An arginine on one of the target's helices offers a binder several things at once: a positive charge, hydrogen-bond donors and a long stem to pack against. It lies in a site rich in basic side chains, on the pentacotripeptide-repeat region of a PRORP domain-containing protein from Populus trichocarpa.

Target sequence: MLERGVKPDNFTFSTIISCARLCNLADKAVEWFEKMPSFGLEPDDVTFSTMIDSYGRAGNVEKALSLYDRARTGEWRLDATPFSTLIRIYKVARNFDGCLNFYEEMKALGVKPNLVIYKILLDDMGRAKRPWQVKKFYQDIIDNGLSPSFVTYAALLHAYGRARYGDDAFKIYREMKEKGFGIECSSL

Starting nanobody: EVQLQASGGGLVQAGGSLRLSCAASGRTLSNYIVAWFRQAPGKEREFVTAIAGVNGITSYTDSVKGRFTISRDNAKNTVYLEMNSLKPEDTAVYYCATDGTVSDDVYFYEGEYDYWGQGTQVTVSS

Co-folded model of the target and the binder:
């Protein structure tokens, strides 16, 4: 494309970057993203979110955090996707308080958490053995009008199980069955 | 407390096929993400393929697309990697891994995975 004399626009770069991300070609996504300034183009909100996620999925923590800092100082509006990536970065580092700080920051910025984010947080709080926080996140899911999925319920069961919160785990198991999520305990 | 055991490696001629197995004990794999990574001599461990637990979505690194197939047999609590049209550059120790959680997504970075099997050697001669 570029060698044909056609100048790409933001749509072209966003399309290429998205395709590279879906094909697990993070290096190519990075290459194209870093060429944008040489064409006089500045990334839009979607491109920032996509690249933070791409760097994070590739394990490039430094670049993901750098892009986040740049988006924050530049007043770009990020969606929930980059926040899930940032929270996963801190999860991998076993920095559970860092995960909670990003959760609070996204809410302060008016970004609504989704079920992906709550799944990560529930897993984290289960590992941290903070069942009161697990219970709080479950209430937050309901208060935000989200409908727990099978993955959500599985995360709740695991977190309560790790914390030996048997009564709450049993209550969640009953709720799963009432909603038609037929599972055996061994599958969790 | 999931324990993984990778097996099925061996020596094979270029163009040949192998099937690797990742068997789990302690917990079922039926809802967990399972990934295969490989490490060639002198190289970093790299992502090969993964299968999501809940929705069965798969992903493959480019160099193995069309040649490798990941699959799951819940009855045997085992994930398989069918490797066809093998090339000398596929020579590596292959590892299976899981993050120990129920998941409907796949991840490419090895740091996302908490539980790893012992590796199994695959050697492809020219």
């Amino acid at each position: 494309m570029l060698e044909r004399g056609v100048k790409p626009d933001n749509f072209t770069f966003s399309t290429i970057i998205s395709c590279a991300r879906l094909c697990n070609l993070a290096d190519k996504a990075v290459e194209w993203f870093e060429k944008m300034p040489s064409f006089g183009l500045e990334p839009d909100d979607v491109t920032f979110s996509t690249m933070i996620d791409s760097y994070g999925r590739a394990g490039n923590v430094e670049k993901a955090l750098s892009l986040y800092d740049r988006a924050r100082t530049g007043e770009w509006r990020l969606d929930a996707t980059p926040f899930s990536t940032l929270i996963r970065i801190y999860k991998v580092a076993r920095n559970f308080d860092g995960c909670l700080n990003f959760y609070e920051e996204m809410k302060a910025l008016g970004v609504k958490p989704n079920l992906v984010i709550y799944k990560i947080l529930l897993d984290d709080m289960g590992r941290a053995k903070r069942p009161w926080q697990v219970k709080k996140f479950y209430q937050d899911i309901i208060d935000n009008g989200l409908s727990p999925s099978f993955v959500t319920y599985a995360a709740l069961l695991h977190a309560y199980g790790r914390a030996r919160y048997g009564d709450d785990a049993f209550k969640i198991y009953r709720e799963m069955k009432e909603k038609g999520f037929g599972i055996e305990c061994s599958s969790l | 407390e999931v324990q993984l055991q990778a097996s099925g490696g061996g020596l094979v001629q270029a163009g040949g096929s192998l099937r690797l197995s990742c068997a789990a004990s302690g917990r079922t794999l039926s809802n967990y993400i399972v990934a295969w990574f490989r490490q060639a001599p002198g190289k970093e461990r790299e992502f090969v393929t993964a299968i999501a637990g809940v929705n069965g979505i798969t992903s493959y690194t480019d160099s193995v697309k069309g040649r490798f197939t990941i699959s799951r047999d819940n009855a045997k609590n085992t994930v398989y990697l069918e490797m066809n049209s093998l090339k000398p550059e596929d020579t590596a120790v292959y590892y299976c891994a899981t993050d120990g959680t129920v998941s409907d997504d796949v991840y490419f970075y090895e740091g996302e995975y908490d539980y790893w099997g012992q590796g199994t050697q695959v050697t492809v001669s020219s």

Both chains are numbered sequentially, with no antibody numbering scheme. Every structure here, and every gain, loss or tie, is a computational estimate rather than a measurement.

That arginine is the target's R57, which pairs with the nanobody's D105 and hydrogen-bonds to its CDR3 backbone. CDR3 also reaches the target's R88, K91, K119 and R127, while CDR1 and CDR2 meet target F150 and its surroundings. The starting design is the first lead, and each round alters the current lead.

## Round 1: G111Y

G111Y is predicted to diminish binding sharply. The CDR3 glycine only grazes target V92, and with tyrosine the model finds no convincing placement for the nanobody. The loop may need glycine's flexibility or lack room for a ring. The lead stays.

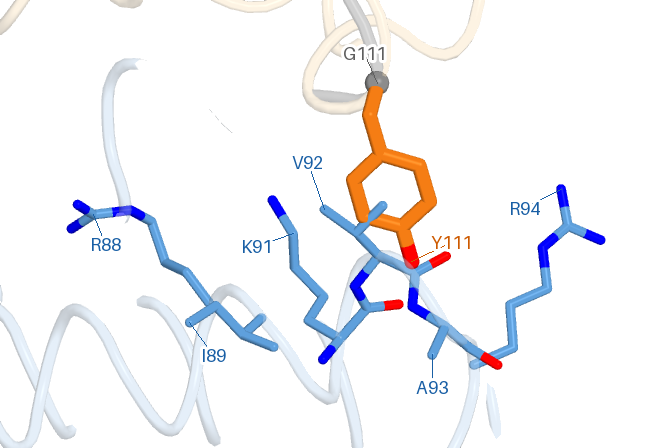
G111Y laid onto the earlier pose near target R88, K91 and V92, with the old side chain gray, the new one orange and target residues blue. Throughout, dashed lines are the polar contacts of just the one model drawn; the discussion ignores those that don't recur across predictions.

## Round 2: T28R

T28R is computed to be about neutral. In CDR1, threonine rests against target S186 and S187, while arginine keeps only S186. The new charge finds no partner, suggesting that this position asks little of its side chain. Threonine is retained.

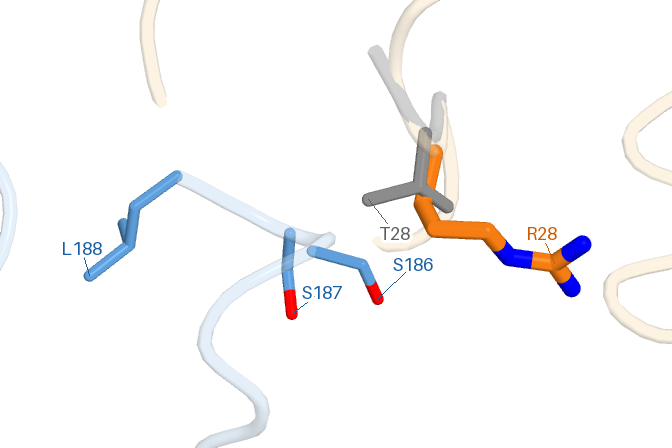
T28R beside target S186, S187 and L188.

## Round 3: T101D and F108Y

Together, T101D and F108Y are expected to enhance affinity. In CDR3, T101 hydrogen-bonds to target K119; aspartate instead forms salt bridges with target K91, R127 and R162, though it sits close to the like-charged D123. The ring at 108 stays on target R57 but leaves N24.

Nearby, nanobody D99 trades a backbone hydrogen bond to R127 for a salt bridge, V102 slips off target V151, and E112 loses K91. An acid amid basic residues plausibly explains the gain, but neither change is tested alone. Both enter the lead.

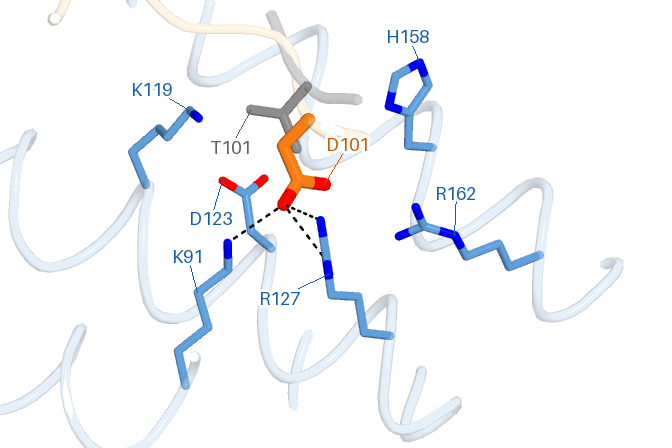
T101D among target K91, K119, D123, R127 and R162.

## Round 4: D101A and Y109N

With D101A and Y109N, the nanobody is far less likely to bind, by the model. Alanine gives up the salt bridges at 101 and merely brushes target H158. Y109, in CDR3, lies on target A58 and G59 and makes a backbone hydrogen bond to R57, whereas asparagine hardly reaches that patch. Either loss could be responsible, and neither change is kept.

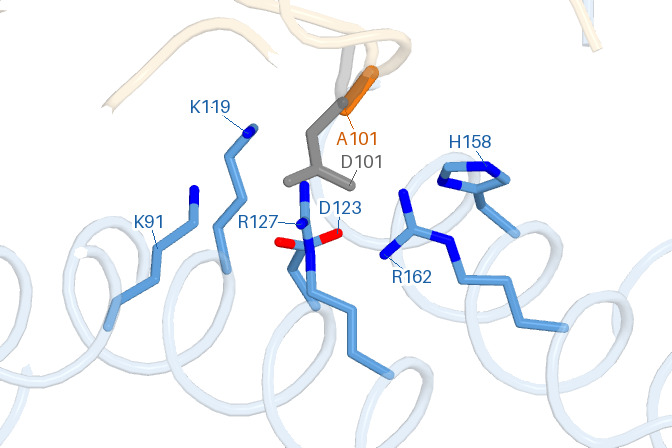
D101A with target K91, R127, H158 and R162.

## Round 5: D101S and V102Y

The pairing of D101S with V102Y is computed to be strongly unfavorable. Serine replaces the salt bridges with a hydrogen bond to target K119. Tyrosine preserves valine's contacts with target K119, A154 and H158, and adds F150 and a hydrogen bond to S187. The extra contacts may not repay the lost charge, or the ring may carry its own cost. Both are dropped.

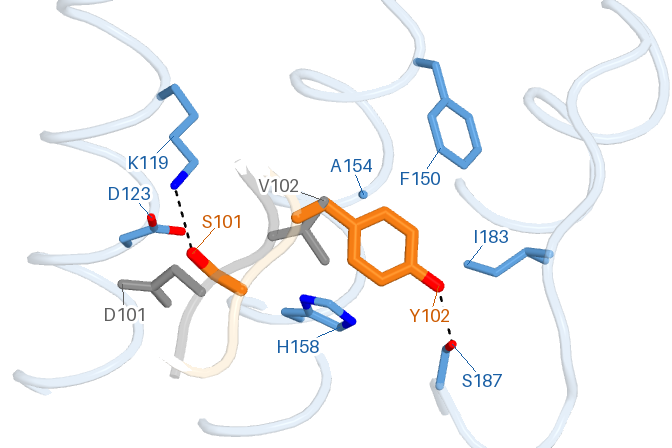
V102Y and D101S near target K119, F150, A154, H158 and S187.

## Round 6: Y32E

Y32E is expected to reduce affinity. In the current lead, this CDR1 tyrosine leans on target H158, but glutamate makes no lasting contact with the target. Even at a basic site, an acid apparently needs a partner within reach. Tyrosine stays.

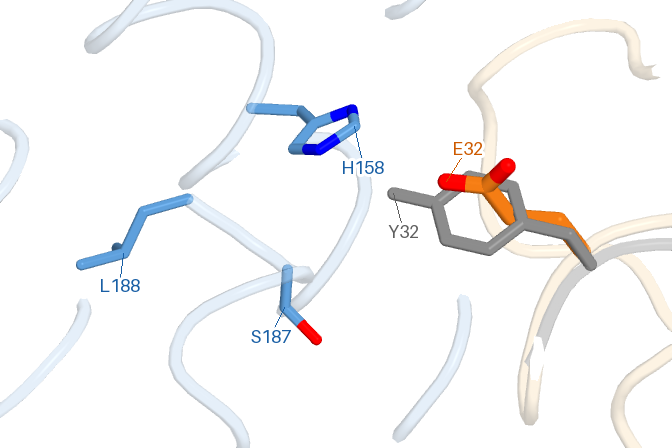
Y32E near target H158, S187 and L188.

## Round 7: E112Y

A large drop in binding is predicted for E112Y. The CDR3 glutamate forms a salt bridge with target R88 and lies against V92, while the tyrosine variant has no reliable pose. Lost charge and added bulk are both possible causes. The lead is unchanged.

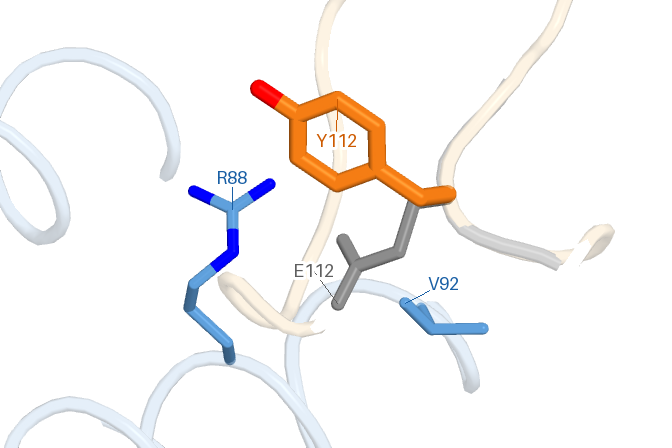
E112Y laid onto the earlier pose beside target R88 and V92.

## Round 8: Y32S and Y107H

Y32S with Y107H is computed to be unfavorable. Serine, like glutamate, loses the packing on target H158. At CDR3 position 107, histidine hydrogen-bonds to target R88 where tyrosine packed against it. Nanobody R27 gains a hydrogen bond to H158 but comes near the like-charged target R162. The result fits a need for the ring at 32, though histidine may contribute, and the pair is discarded.

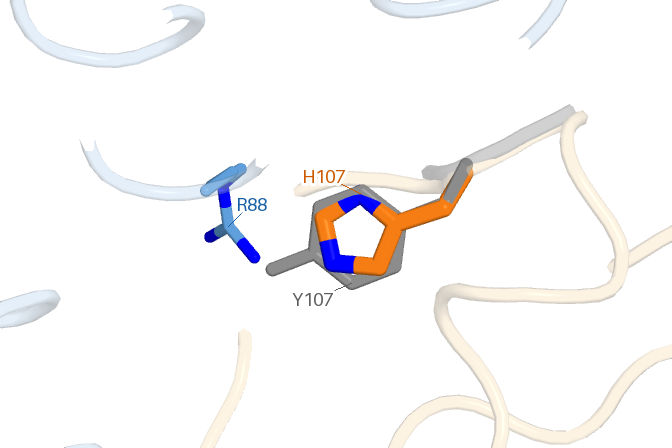
Y107H next to target R88.

## Round 9: S59L and V102W

By the model, S59L and V102W make binding much less likely. The nanobody's S59, in CDR2, scarcely meets target N24, and V102 fits against target A154 and H158. No dependable pose emerges with the larger residues. Tryptophan may crowd that helix, but its effect cannot be separated from leucine's. Neither is adopted.

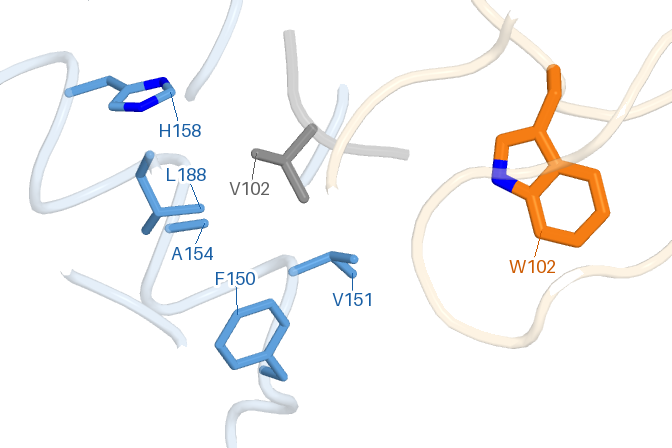
V102W laid onto the earlier pose near target F150, A154 and H158.

## Round 10: E112L

E112L is expected to reduce affinity greatly. Leucine could in principle pack on target V92, but it cannot pair with R88 as glutamate does, and the pose becomes uncertain. A side chain smaller than tyrosine fares badly too, which points toward the missing charge. Glutamate remains.

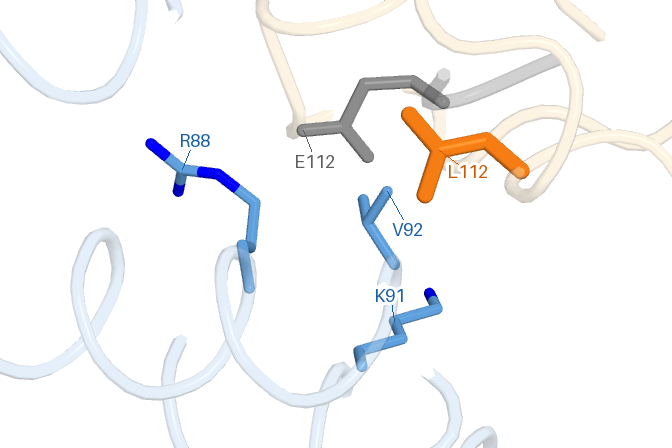
E112L with target R88, K91 and V92.

## Round 11: S59M

S59M is predicted to diminish binding. Methionine packs on target N24, which serine only skims, and nanobody Y108 picks up target A26. These added contacts do not explain the decline, and the lead keeps serine.

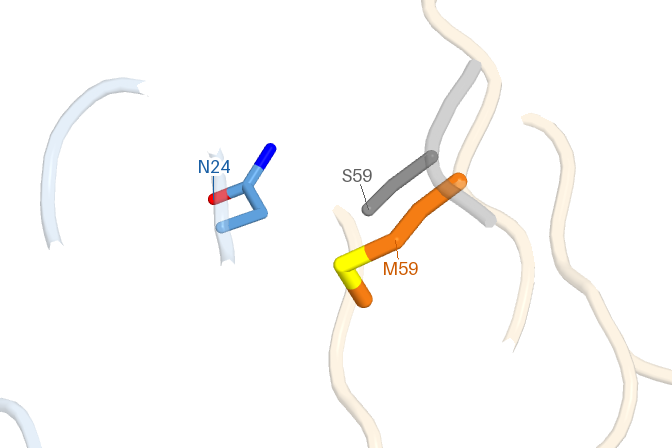
S59M beside target N24.

## Round 12: V102I and S103I

V102I combined with S103I is computed to be highly unfavorable. In the lead, V102 holds target K119 through its backbone, and S103 lightly touches target K119 and V151. The variant cannot be placed with confidence. Adjacent isoleucines may crowd or reshape this stretch of CDR3, and both are set aside.

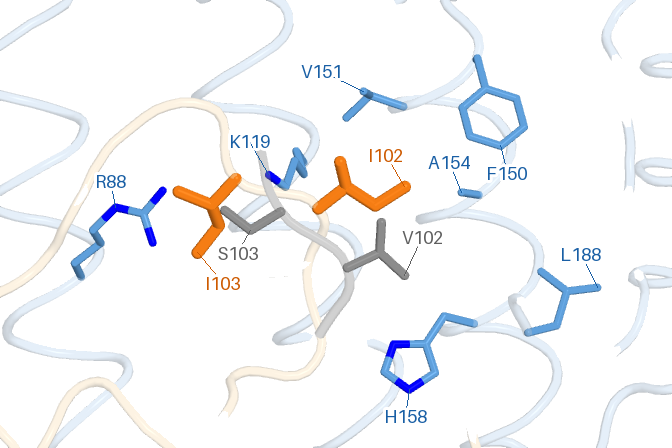
V102I and S103I near target K119, V151, A154 and H158.

## Round 13: V106Y

The model makes binding far less likely with V106Y. This CDR3 valine hydrogen-bonds to target R57 through its backbone, and tyrosine leaves no trustworthy pose. Tyrosine has the same backbone groups, so its bulk may keep the loop from presenting them. Valine is kept.

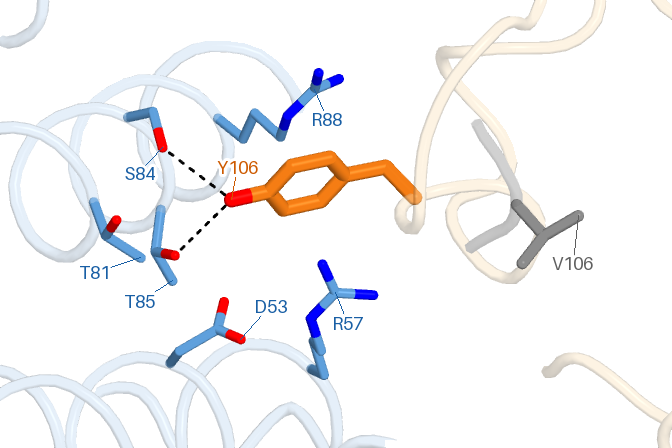
V106Y near target D53, R57, S84 and R88.

## Round 14: E112K

E112K is predicted to diminish binding severely. Lysine puts a positive charge where glutamate pairs with target R88, and again no pose is well supported. Aromatic, aliphatic and basic replacements all fare poorly, so the acid is probably what matters. The lead keeps E112.

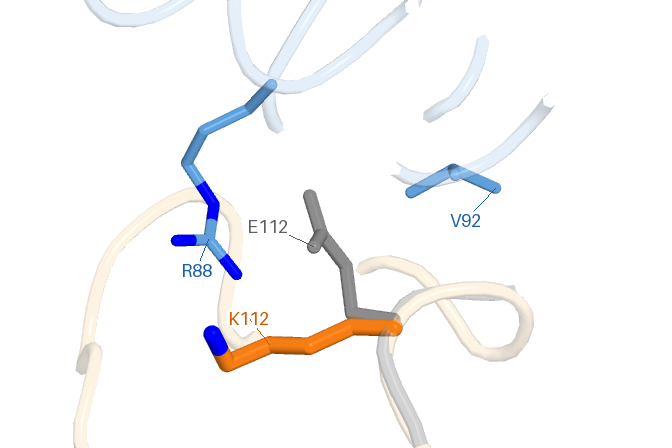
E112K laid onto the earlier pose next to target R88 and V92.

## Round 15: D101N and Y108L

D101N and Y108L are expected to reduce affinity substantially. Asparagine has aspartate's shape without its charge, and it exchanges the salt bridges for a hydrogen bond to target H158. Leucine largely loses the tyrosine's packing on target R57. Every removal of D101 accompanies a steep predicted decline, though always alongside a second change. The lead stands.

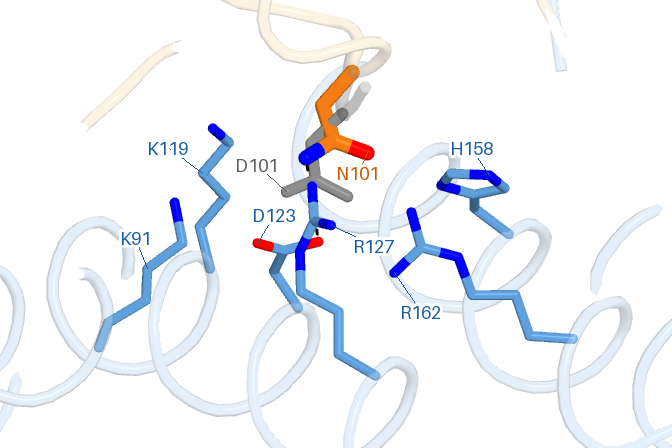
D101N among target K91, R127, H158 and R162.

## Round 16: Y32F and Y107F

Y32F plus Y107F is computed to be very unfavorable. The tyrosines pack on target H158 and R88, respectively, and phenylalanine removes only their hydroxyls, yet the pose becomes unreliable. The lead's packing contacts do not account for this, although one or both hydroxyls seem to matter. Both tyrosines stay.

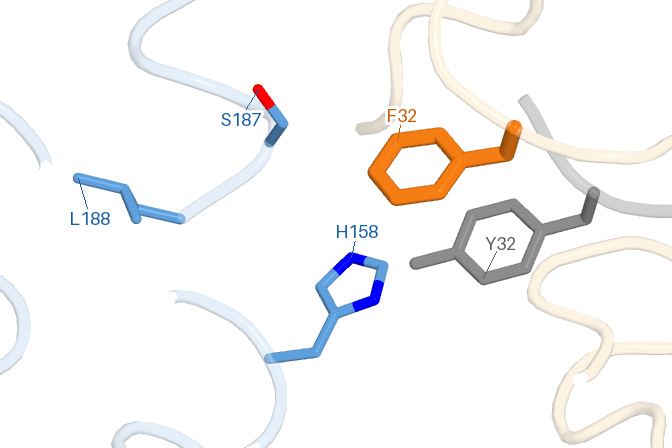
Y32F near target H158, S187 and L188.

## Round 17: D99M

D99M is predicted to boost binding. It removes a CDR3 salt bridge with target R127, and methionine makes only glancing contact with target R88, so direct contacts do not explain the gain. With nanobody D101 and D114 already pairing with R127, perhaps D99 is redundant and crowds the loop with negative charge. M99 joins the lead.

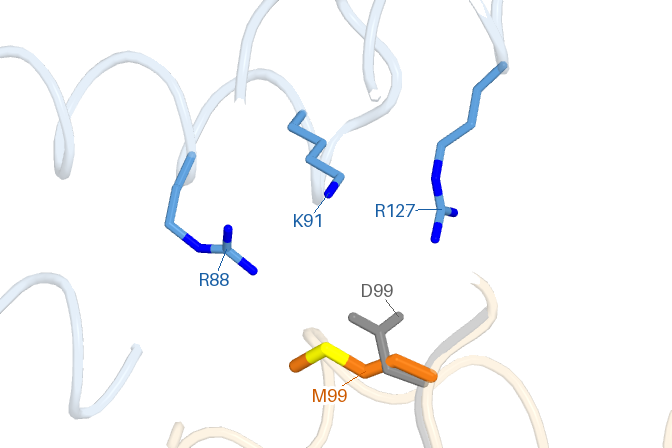
D99M with target R88, K91 and R127.

## Round 18: G100Q and Y108T

G100Q with Y108T is much less likely to bind, by the model. In the current lead, CDR3's G100 just reaches target R127, H158 and R162, while Y108 packs on and hydrogen-bonds to target N24. The variant yields no credible pose. Glutamine may restrict the loop, or threonine may be too short to replace the ring. Neither is carried forward.

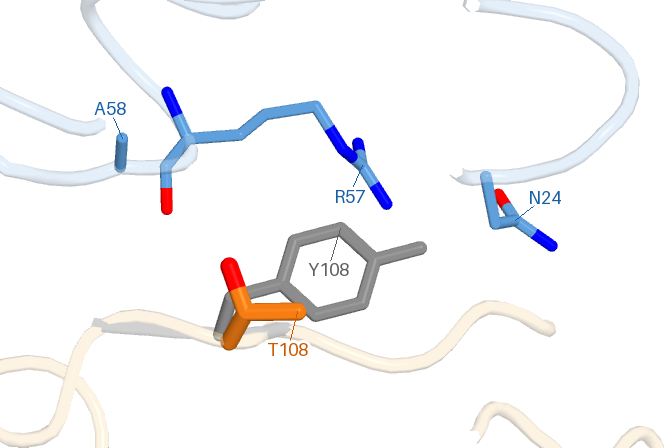
Y108T laid onto the earlier pose near target N24, R57 and A58.

## What the predictions favor

The best design is the lead from round 17, carrying D99M, T101D and F108Y. It is expected to bind far better than the starting nanobody, though its modelled interface is only moderately confident.

Final nanobody: EVQLQASGGGLVQAGGSLRLSCAASGRTLSNYIVAWFRQAPGKEREFVTAIAGVNGITSYTDSVKGRFTISRDNAKNTVYLEMNSLKPEDTAVYYCATMGDVSDDVYYYEGEYDYWGQGTQVTVSS

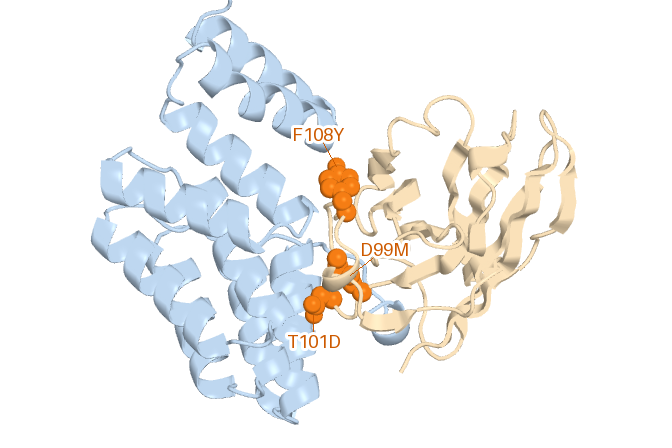
The final complex, with the target pale blue, the nanobody pale orange and side chains that differ from the start as orange spheres.

The predictions favor CDR3 acids placed directly against the target's basic residues. The firmest case is E112 at target R88, followed by D101 among target K91, R127 and R162. Nanobody D105 and D114 pair with R57 and R127, but are never varied. Charge is not welcome everywhere: methionine is preferred to aspartate at 99, and glutamate is disfavored at 32.

Around these acids, the model favors nanobody tyrosines: Y32 on target H158, Y107 on R88, Y108 on N24, and Y109 on A58 and G59. It also favors compact valines at 102 and 106, whose backbones bond to target K119 and R57. Much of the evidence for these residues comes from paired changes, so individual contributions are uncertain.

On these predictions, avoid removing the acids at 101 and 112, stripping the tyrosines of their rings or hydroxyls, or adding bulk at nanobody positions 59, 100, 102, 103, 106 and 111.